Peptidyl-prolyl cis-trans isomerase C from Pseudomonadaceae is an enzyme that interconverts the cis and trans forms of peptide bonds preceding proline. The site considered here combines a hydrophobic, partly aromatic patch with neighboring polar side chains and exposed backbone.

Target sequence: MARATARHILVSTEAKCNELKAAIEGGADFAQVAKENSSCPSSRDGGNLGSFGPGQMVREFDTVVFSAPLNEVQGPVKTQFGYHLLEVTSRED

The starting binder was a 94-residue minibinder: SMSREELLEDVEEALEEVLIYSQNNPERALDKVEQYLEELVEEWIRKGARYADEVLEIFFEDVEKEYGERMSRAQRRRFERLKRKFIRRVRRAR

All structures and outcomes described here were computed, and none was measured.

On the target, Met57, Val58, Phe61, Phe81 and His84 formed the patch, with His8, Cys40, Pro41 and Ser42 alongside. The binder's first helix lay across these residues, while its second reached the target's Gln56 and Pro41. Each trial altered the working design, meaning the best design up to that point, and was compared with it.

## Trial 1: Ile20 to Met

The binder's Ile20, which rested against the target's Phe61, Phe81 and His84 and shared a backbone hydrogen bond with its Val58, was changed to Met. The variant was predicted to engage the target far less strongly than the starting design. It could not be placed with confidence, so its contacts were uncertain. Met is also hydrophobic, but its flexible, unbranched chain may have fitted the patch poorly.

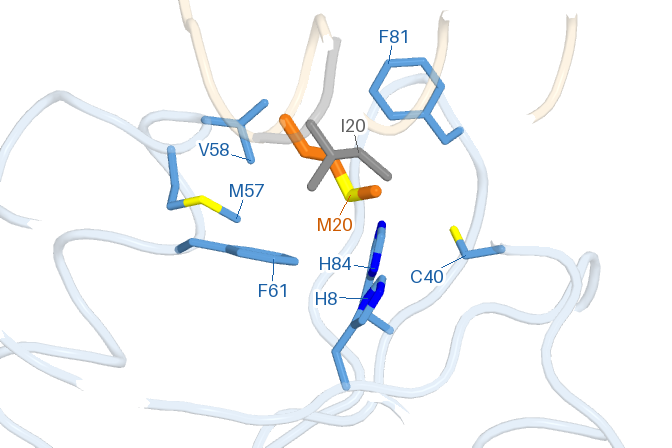
Ile20 to Met near Phe61, Phe81 and His84, with the old side chain gray, the new one orange and target residues blue. These views use one predicted model apiece and draw its polar contacts as dashes; the discussion ignores those that don't recur across predictions.

## Trial 2: Glu17 to Ser, Tyr21 to Asp

The binder's Glu17, hydrogen-bonded to the target's His8 and Ser42, became Ser. Its Tyr21, which bonded to the target's Ser51 backbone and touched Met57, became Asp. The variant was expected to bind far less strongly, and no reliable arrangement of the complex emerged. Both shorter side chains may have failed to reach the old partners, but their effects could not be separated.

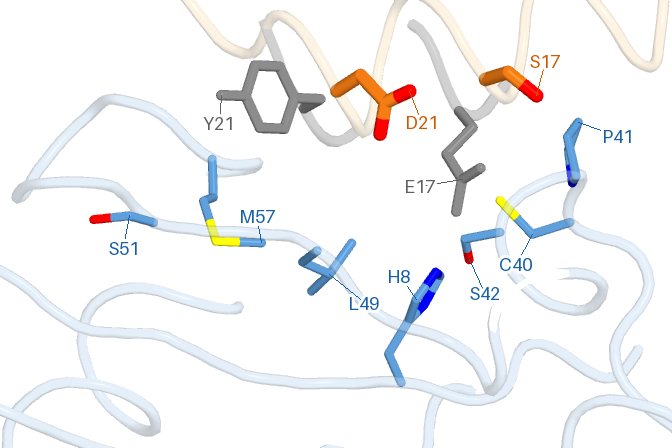
Glu17 to Ser and Tyr21 to Asp, with the target's His8, Ser42, Ser51 and Met57.

## Trial 3: Glu17 to Lys

The binder's Glu17 alone was changed to Lys. Besides making hydrogen bonds, the glutamate lay against the target's Cys40, Pro41 and Ser42. The predicted effect was strongly unfavorable, and the binder's placement was uncertain. A carboxylate accepts hydrogen bonds, whereas charged Lys only donates them, a likely mismatch for this polar cluster.

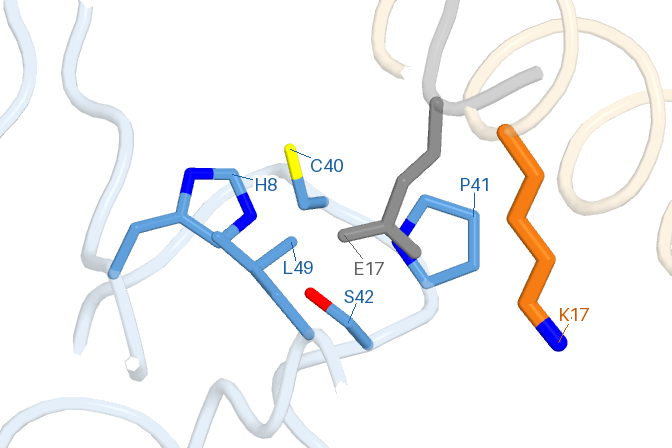
Glu17 to Lys beside the target's His8, Cys40, Pro41 and Ser42.

## Trial 4: Leu19 to Gly, Arg28 to Lys

The binder's Leu19, which touched the target's Phe81, became Gly, and its Arg28, hydrogen-bonded to the target's Gln56, became Lys. Afterward, the binder was predicted to hold on far more loosely, with no dependable bound structure. Gly removes a hydrophobic side chain and tends to destabilize helices, while Lys offers fewer bonding directions than Arg. Either change could have contributed.

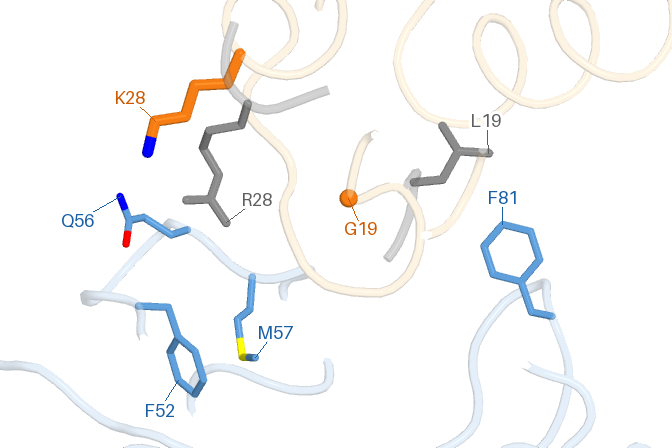
Leu19 to Gly and Arg28 to Lys, with the target's Gln56 and Phe81.

## Trial 5: Ile20 to Thr

The binder's Ile20, seated among the target's aromatic rings, was changed to Thr. The computed effect on binding was severely detrimental, and the new contacts could not be established. Thr keeps the branching of Ile but is smaller and carries a hydroxyl, probably a poor exchange against nonpolar rings.

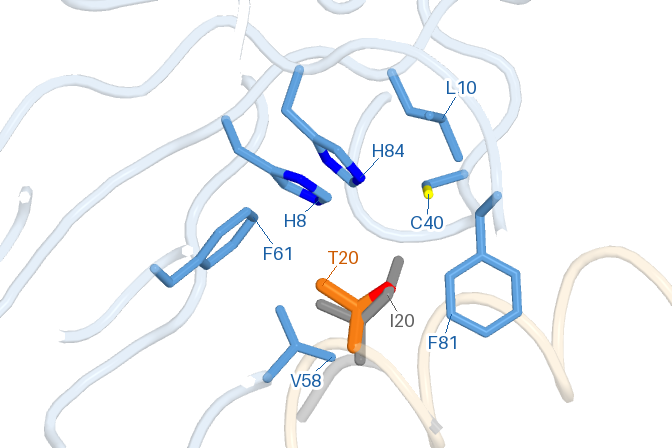
Ile20 to Thr near the target's Val58, Phe61, Phe81 and His84.

## Trial 6: Tyr21 to Leu

The binder's Tyr21, which contacted the target's Ser51 backbone and Met57, was changed to Leu. The variant was predicted to engage the target about as strongly as the working design, and was not adopted. Leu21 nestled against the target's Leu49 and Met57, while the binder's Gln23 lost its hydrogen bond to the target's Gly55. Hydrophobic packing may have offset the lost polar contacts.

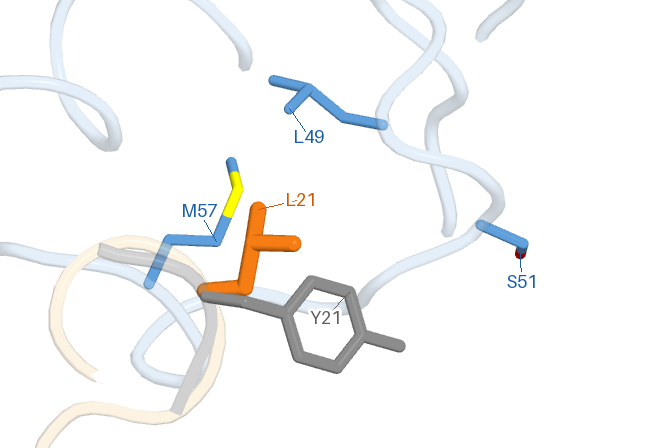
Tyr21 to Leu beside the target's Leu49, Ser51 and Met57.

## Trial 7: Glu17 to Asn

The binder's Glu17, partner of the target's His8 and Ser42, was changed to Asn. This variant was expected to bind much less strongly, and it had no trustworthy position on the target. Asn can form hydrogen bonds but is shorter and uncharged, suggesting that polarity alone was insufficient.

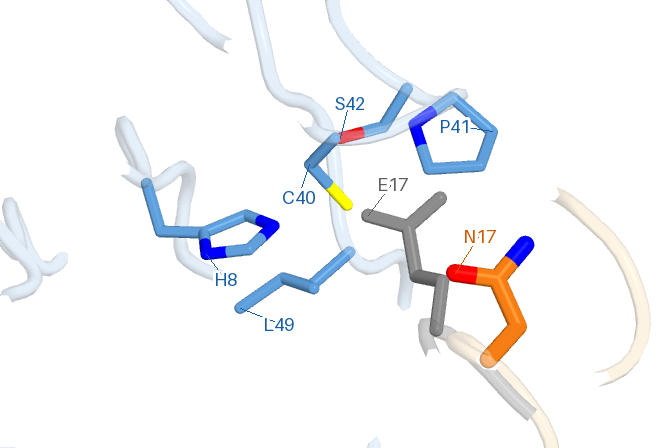
Glu17 to Asn near the target's His8 and Ser42.

## Trial 8: Glu13 to Arg, Ile20 to Leu

The binder's Glu13, which touched the target's Ser39, became Arg, and its Ile20, in the aromatic patch, became Leu. The prediction for binding was highly unfavorable and left the interface unresolved. Leu has the volume of Ile but branches farther from the backbone. That difference in shape may have mattered, as may the charge reversal at position 13.

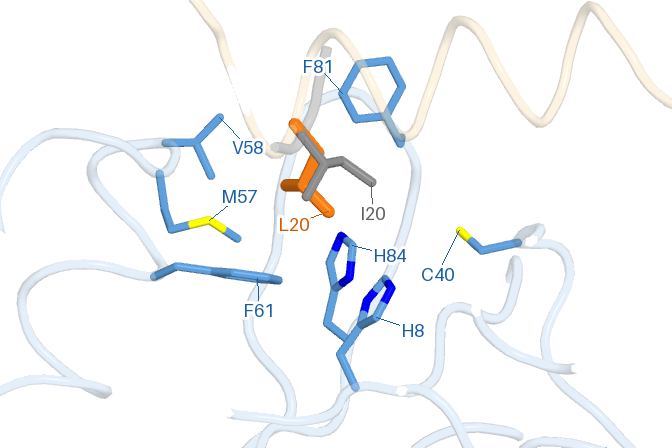
Ile20 to Leu among the target's Phe61, Phe81 and His84.

## Trial 9: Gln23 to Pro

The binder's Gln23, in the loop after the first helix, was changed to Pro. It had hydrogen-bonded to the target's Gly55 backbone and touched Met57. After the change, the binder was predicted to hold on far more tightly, and this became the working design.

Pro23 lay against the target's Met57 and Val58. The binder's Ile20 also gained packing against Val58, while its Tyr21 lost contact with Met57. The nonpolar ring of Pro probably suited this hydrophobic edge, and its restricted backbone may have steadied the loop.

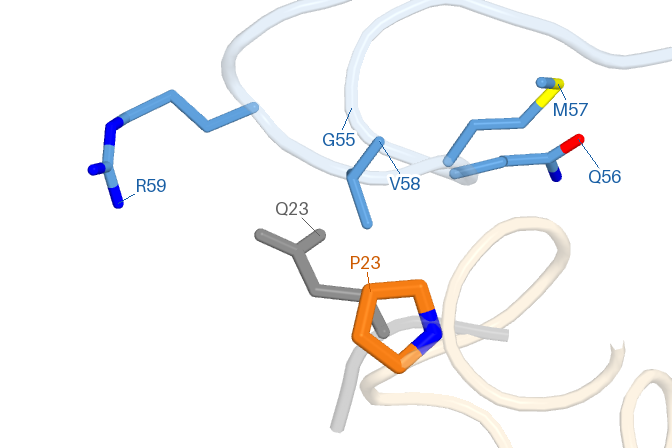
Gln23 to Pro beside the target's Gly55, Met57 and Val58.

## Trial 10: Ile20 to Trp

The binder's Ile20, now packed against the target's Val58 as well as the aromatic rings, was changed to Trp. The modelled effect on binding was strongly detrimental, and no convincing complex resulted. The indole was probably too bulky for the space Ile had occupied.

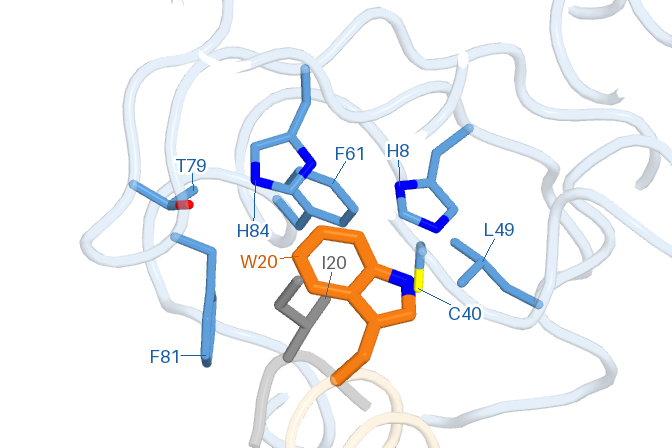
Ile20 to Trp near the target's Phe61, Phe81 and His84.

## Trial 11: Glu13 to Gln, Ser22 to Asn

The binder's Glu13, against the target's Ser39, became Gln, and its loop residue Ser22, which only grazed the target's Gln56, became Asn. The variant was predicted to engage the target far less strongly than the working design.

Both new residues kept the old contacts, which therefore did not explain the result. Elsewhere, the binder's Tyr21 exchanged its bond to the target's Ser51 for contact with Met57. The binder's Ile20 and Arg28 lost packing against the target's Val58 and Gln56, respectively, suggesting an indirect shift.

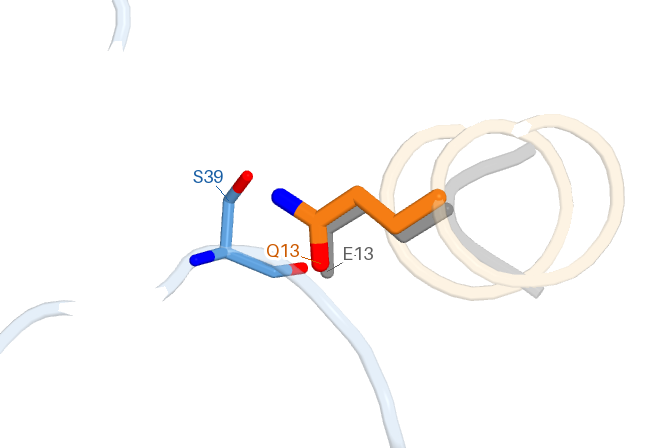
Glu13 to Gln beside the target's Ser39.

## Trial 12: Glu16 to Met, Arg28 to Lys

The binder's Glu16, which touched the target's Phe81, became Met, and its Arg28, bonded to the target's Gln56, became Lys. The variant was expected to bind about as strongly, so the working design stayed.

Met16 reached the target's Leu10, Ser39 and Phe81. Lys28 still touched Gln56 but lost the hydrogen bond and sat near the target's like-charged Arg3. The binder's Tyr21 gained bonds to Gln56, while its Ile20 lost packing against Val58. Gains and losses may have cancelled.

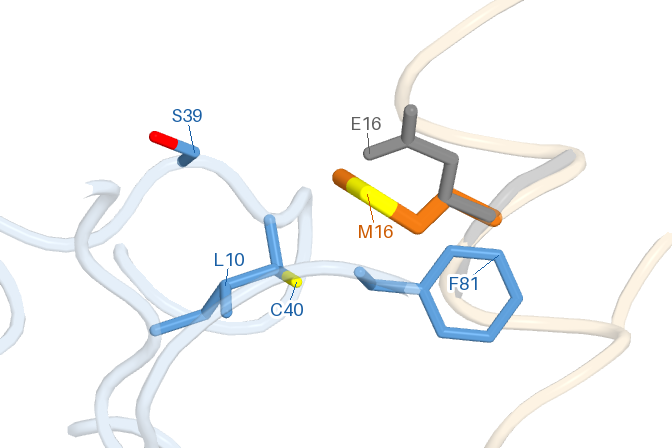
Glu16 to Met with the target's Leu10, Ser39 and Phe81.

## Trial 13: Glu39 to Met

The binder's Glu39, on the second helix and scarcely touching the target's Arg44, was changed to Met. The predicted effect on binding was favorable, and the change was carried forward. Met39 settled against the target's Pro41 and Arg44. A proline ring and the stem of an arginine both offer nonpolar surface, which Met probably covered better than Glu.

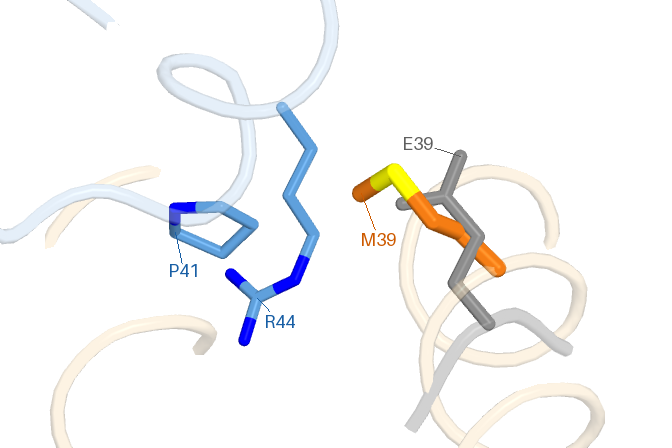
Glu39 to Met beside the target's Pro41 and Arg44.

## Trial 14: Tyr21 to Arg

The binder's Tyr21, bonded to the target's Ser51 backbone and again touching Met57, was changed to Arg. The binder was then predicted to hold on far more loosely. Arg21 touched the target's Leu49 and Met57 and bonded to the Leu49 backbone, while the binder's Lys32 and Glu17 lost their contacts with Leu49. Arg may have displaced Lys32 and crowded positive charge beside a hydrophobic surface.

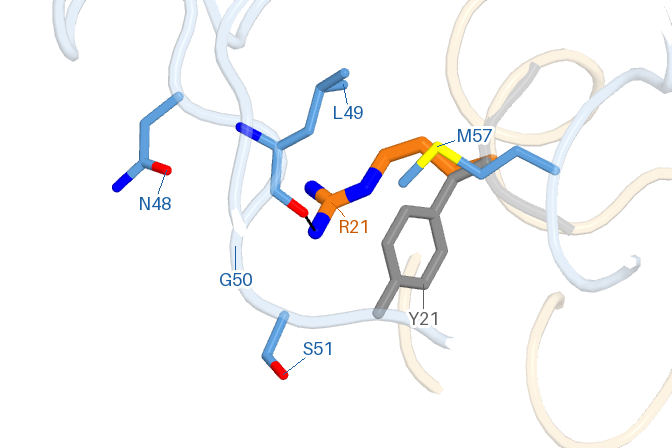
Tyr21 to Arg near the target's Leu49, Ser51 and Met57.

## Trial 15: Glu17 to Leu, Lys32 to Asn

The binder's Glu17, bonded to the target's His8 and Ser42, became Leu, and its Lys32, bonded to the target's Leu49 backbone, became Asn. The computed effect on binding was severely detrimental, with no reliable placement. The Leu side chain cannot form hydrogen bonds, and Asn may have been too short to replace Lys, although neither change was tested alone.

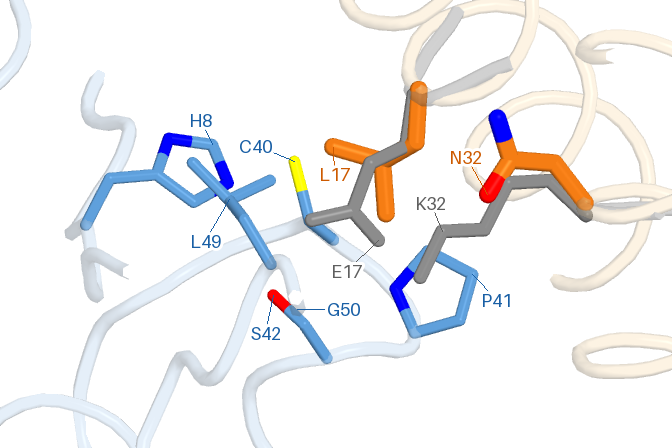
Glu17 to Leu and Lys32 to Asn, laid onto the earlier design's pose near the target's His8, Ser42 and Leu49.

## Trial 16: Glu17 to Val

The binder's Glu17, which now touched the target's Leu49 as well as the polar cluster, was changed to Val. The variant was predicted to engage the target far less strongly, and its contacts remained uncertain. Short, nonpolar Val probably left the target's His8 and Ser42 without a partner.

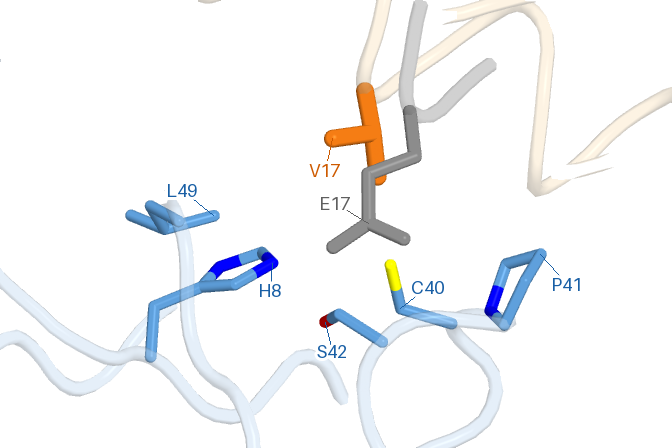
Glu17 to Val with the target's His8, Ser42 and Leu49.

## Trial 17: Tyr21 to Val, Lys32 to Tyr

The binder's Tyr21, which contacted the target's Ser51 and Met57, became Val, and its Lys32, bonded to the target's Leu49 backbone, became Tyr. The variant was expected to bind more strongly and became the working design.

Val21 only brushed the target, while Tyr32 preserved the bond to Leu49. The binder's Arg28 gained a bond to the Ser51 backbone, and its Glu17 lost contact with Leu49. The smaller Val may have made room for Tyr32 and Arg28, but the gain could be credited only to the pair.

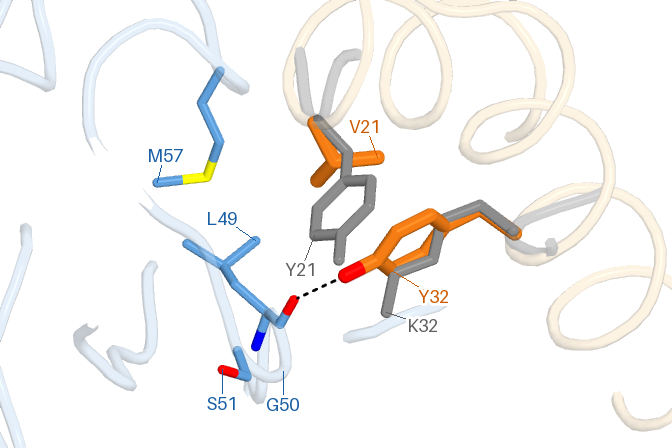
Tyr21 to Val and Lys32 to Tyr beside the target's Leu49, Ser51 and Met57.

## Trial 18: Glu17 to Met

The binder's Glu17, still bonded to the target's His8 and Ser42, was changed to Met. The prediction for binding was strongly unfavorable. Met17 touched the target's His8 and Cys40 without hydrogen bonding, and the binder's Ile20 lost contact with the target's His84. Met has roughly the reach of Glu, so the missing carboxylate was the likely cause.

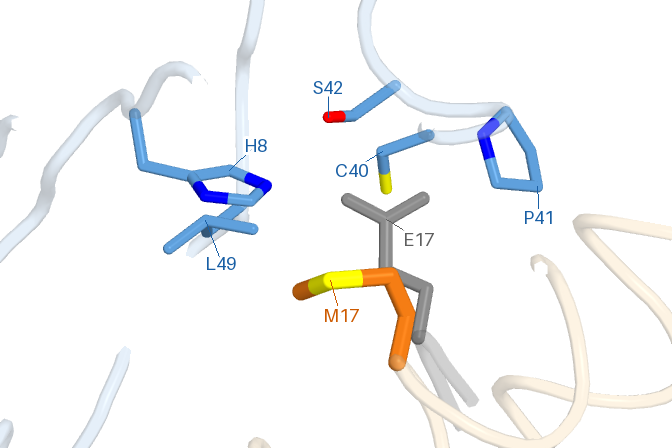
Glu17 to Met near the target's His8, Cys40 and Ser42.

## The resulting design

The best design overall came from trial 17. It carried Tyr21 to Val, Gln23 to Pro, Lys32 to Tyr and Glu39 to Met, and was predicted to bind far more strongly than the start, with a confidently modelled interface.

Final sequence: SMSREELLEDVEEALEEVLIVSPNNPERALDYVEQYLEMLVEEWIRKGARYADEVLEIFFEDVEKEYGERMSRAQRRRFERLKRKFIRRVRRAR

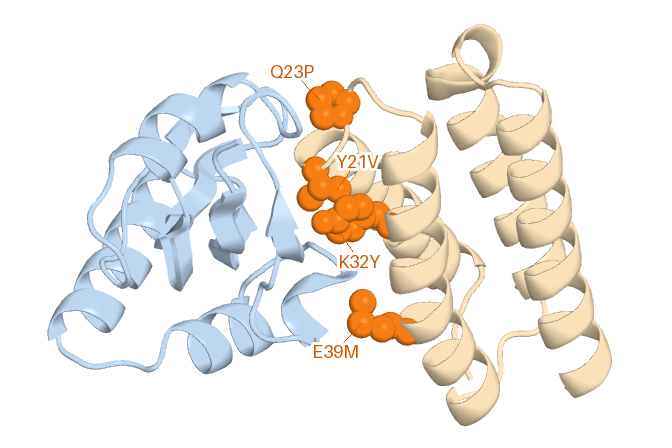
The final complex, with the target pale blue, the binder pale orange and side chains that differ from the start as orange spheres.

The predictions favored a binder anchored by two residues on its first helix: Glu17, offering a carboxylate to the target's His8 and Ser42, and Ile20, fitting a compact, branched side chain against the target's Phe61, Phe81 and His84. The binder's Glu16 and Leu19 added packing against Phe81.

Around this core, they favored Pro23 against the target's Met57 and Val58, and hydrophobic Met39 against its Pro41 and Arg44. Small Val21 was favored together with Tyr32, an arrangement in which the binder's Arg28 and Tyr32 supplied hydrogen bonds to exposed target backbone.

The predictions argued against replacing Glu17 or Ile20, even with similar residues, since every variant that did so fared far worse. They also disfavored Arg at binder position 21, where Leu was tolerated. Asp21, Gly19, Asn22, Asn32 and replacements of Glu13 warranted more tentative caution, because each appeared only alongside another change.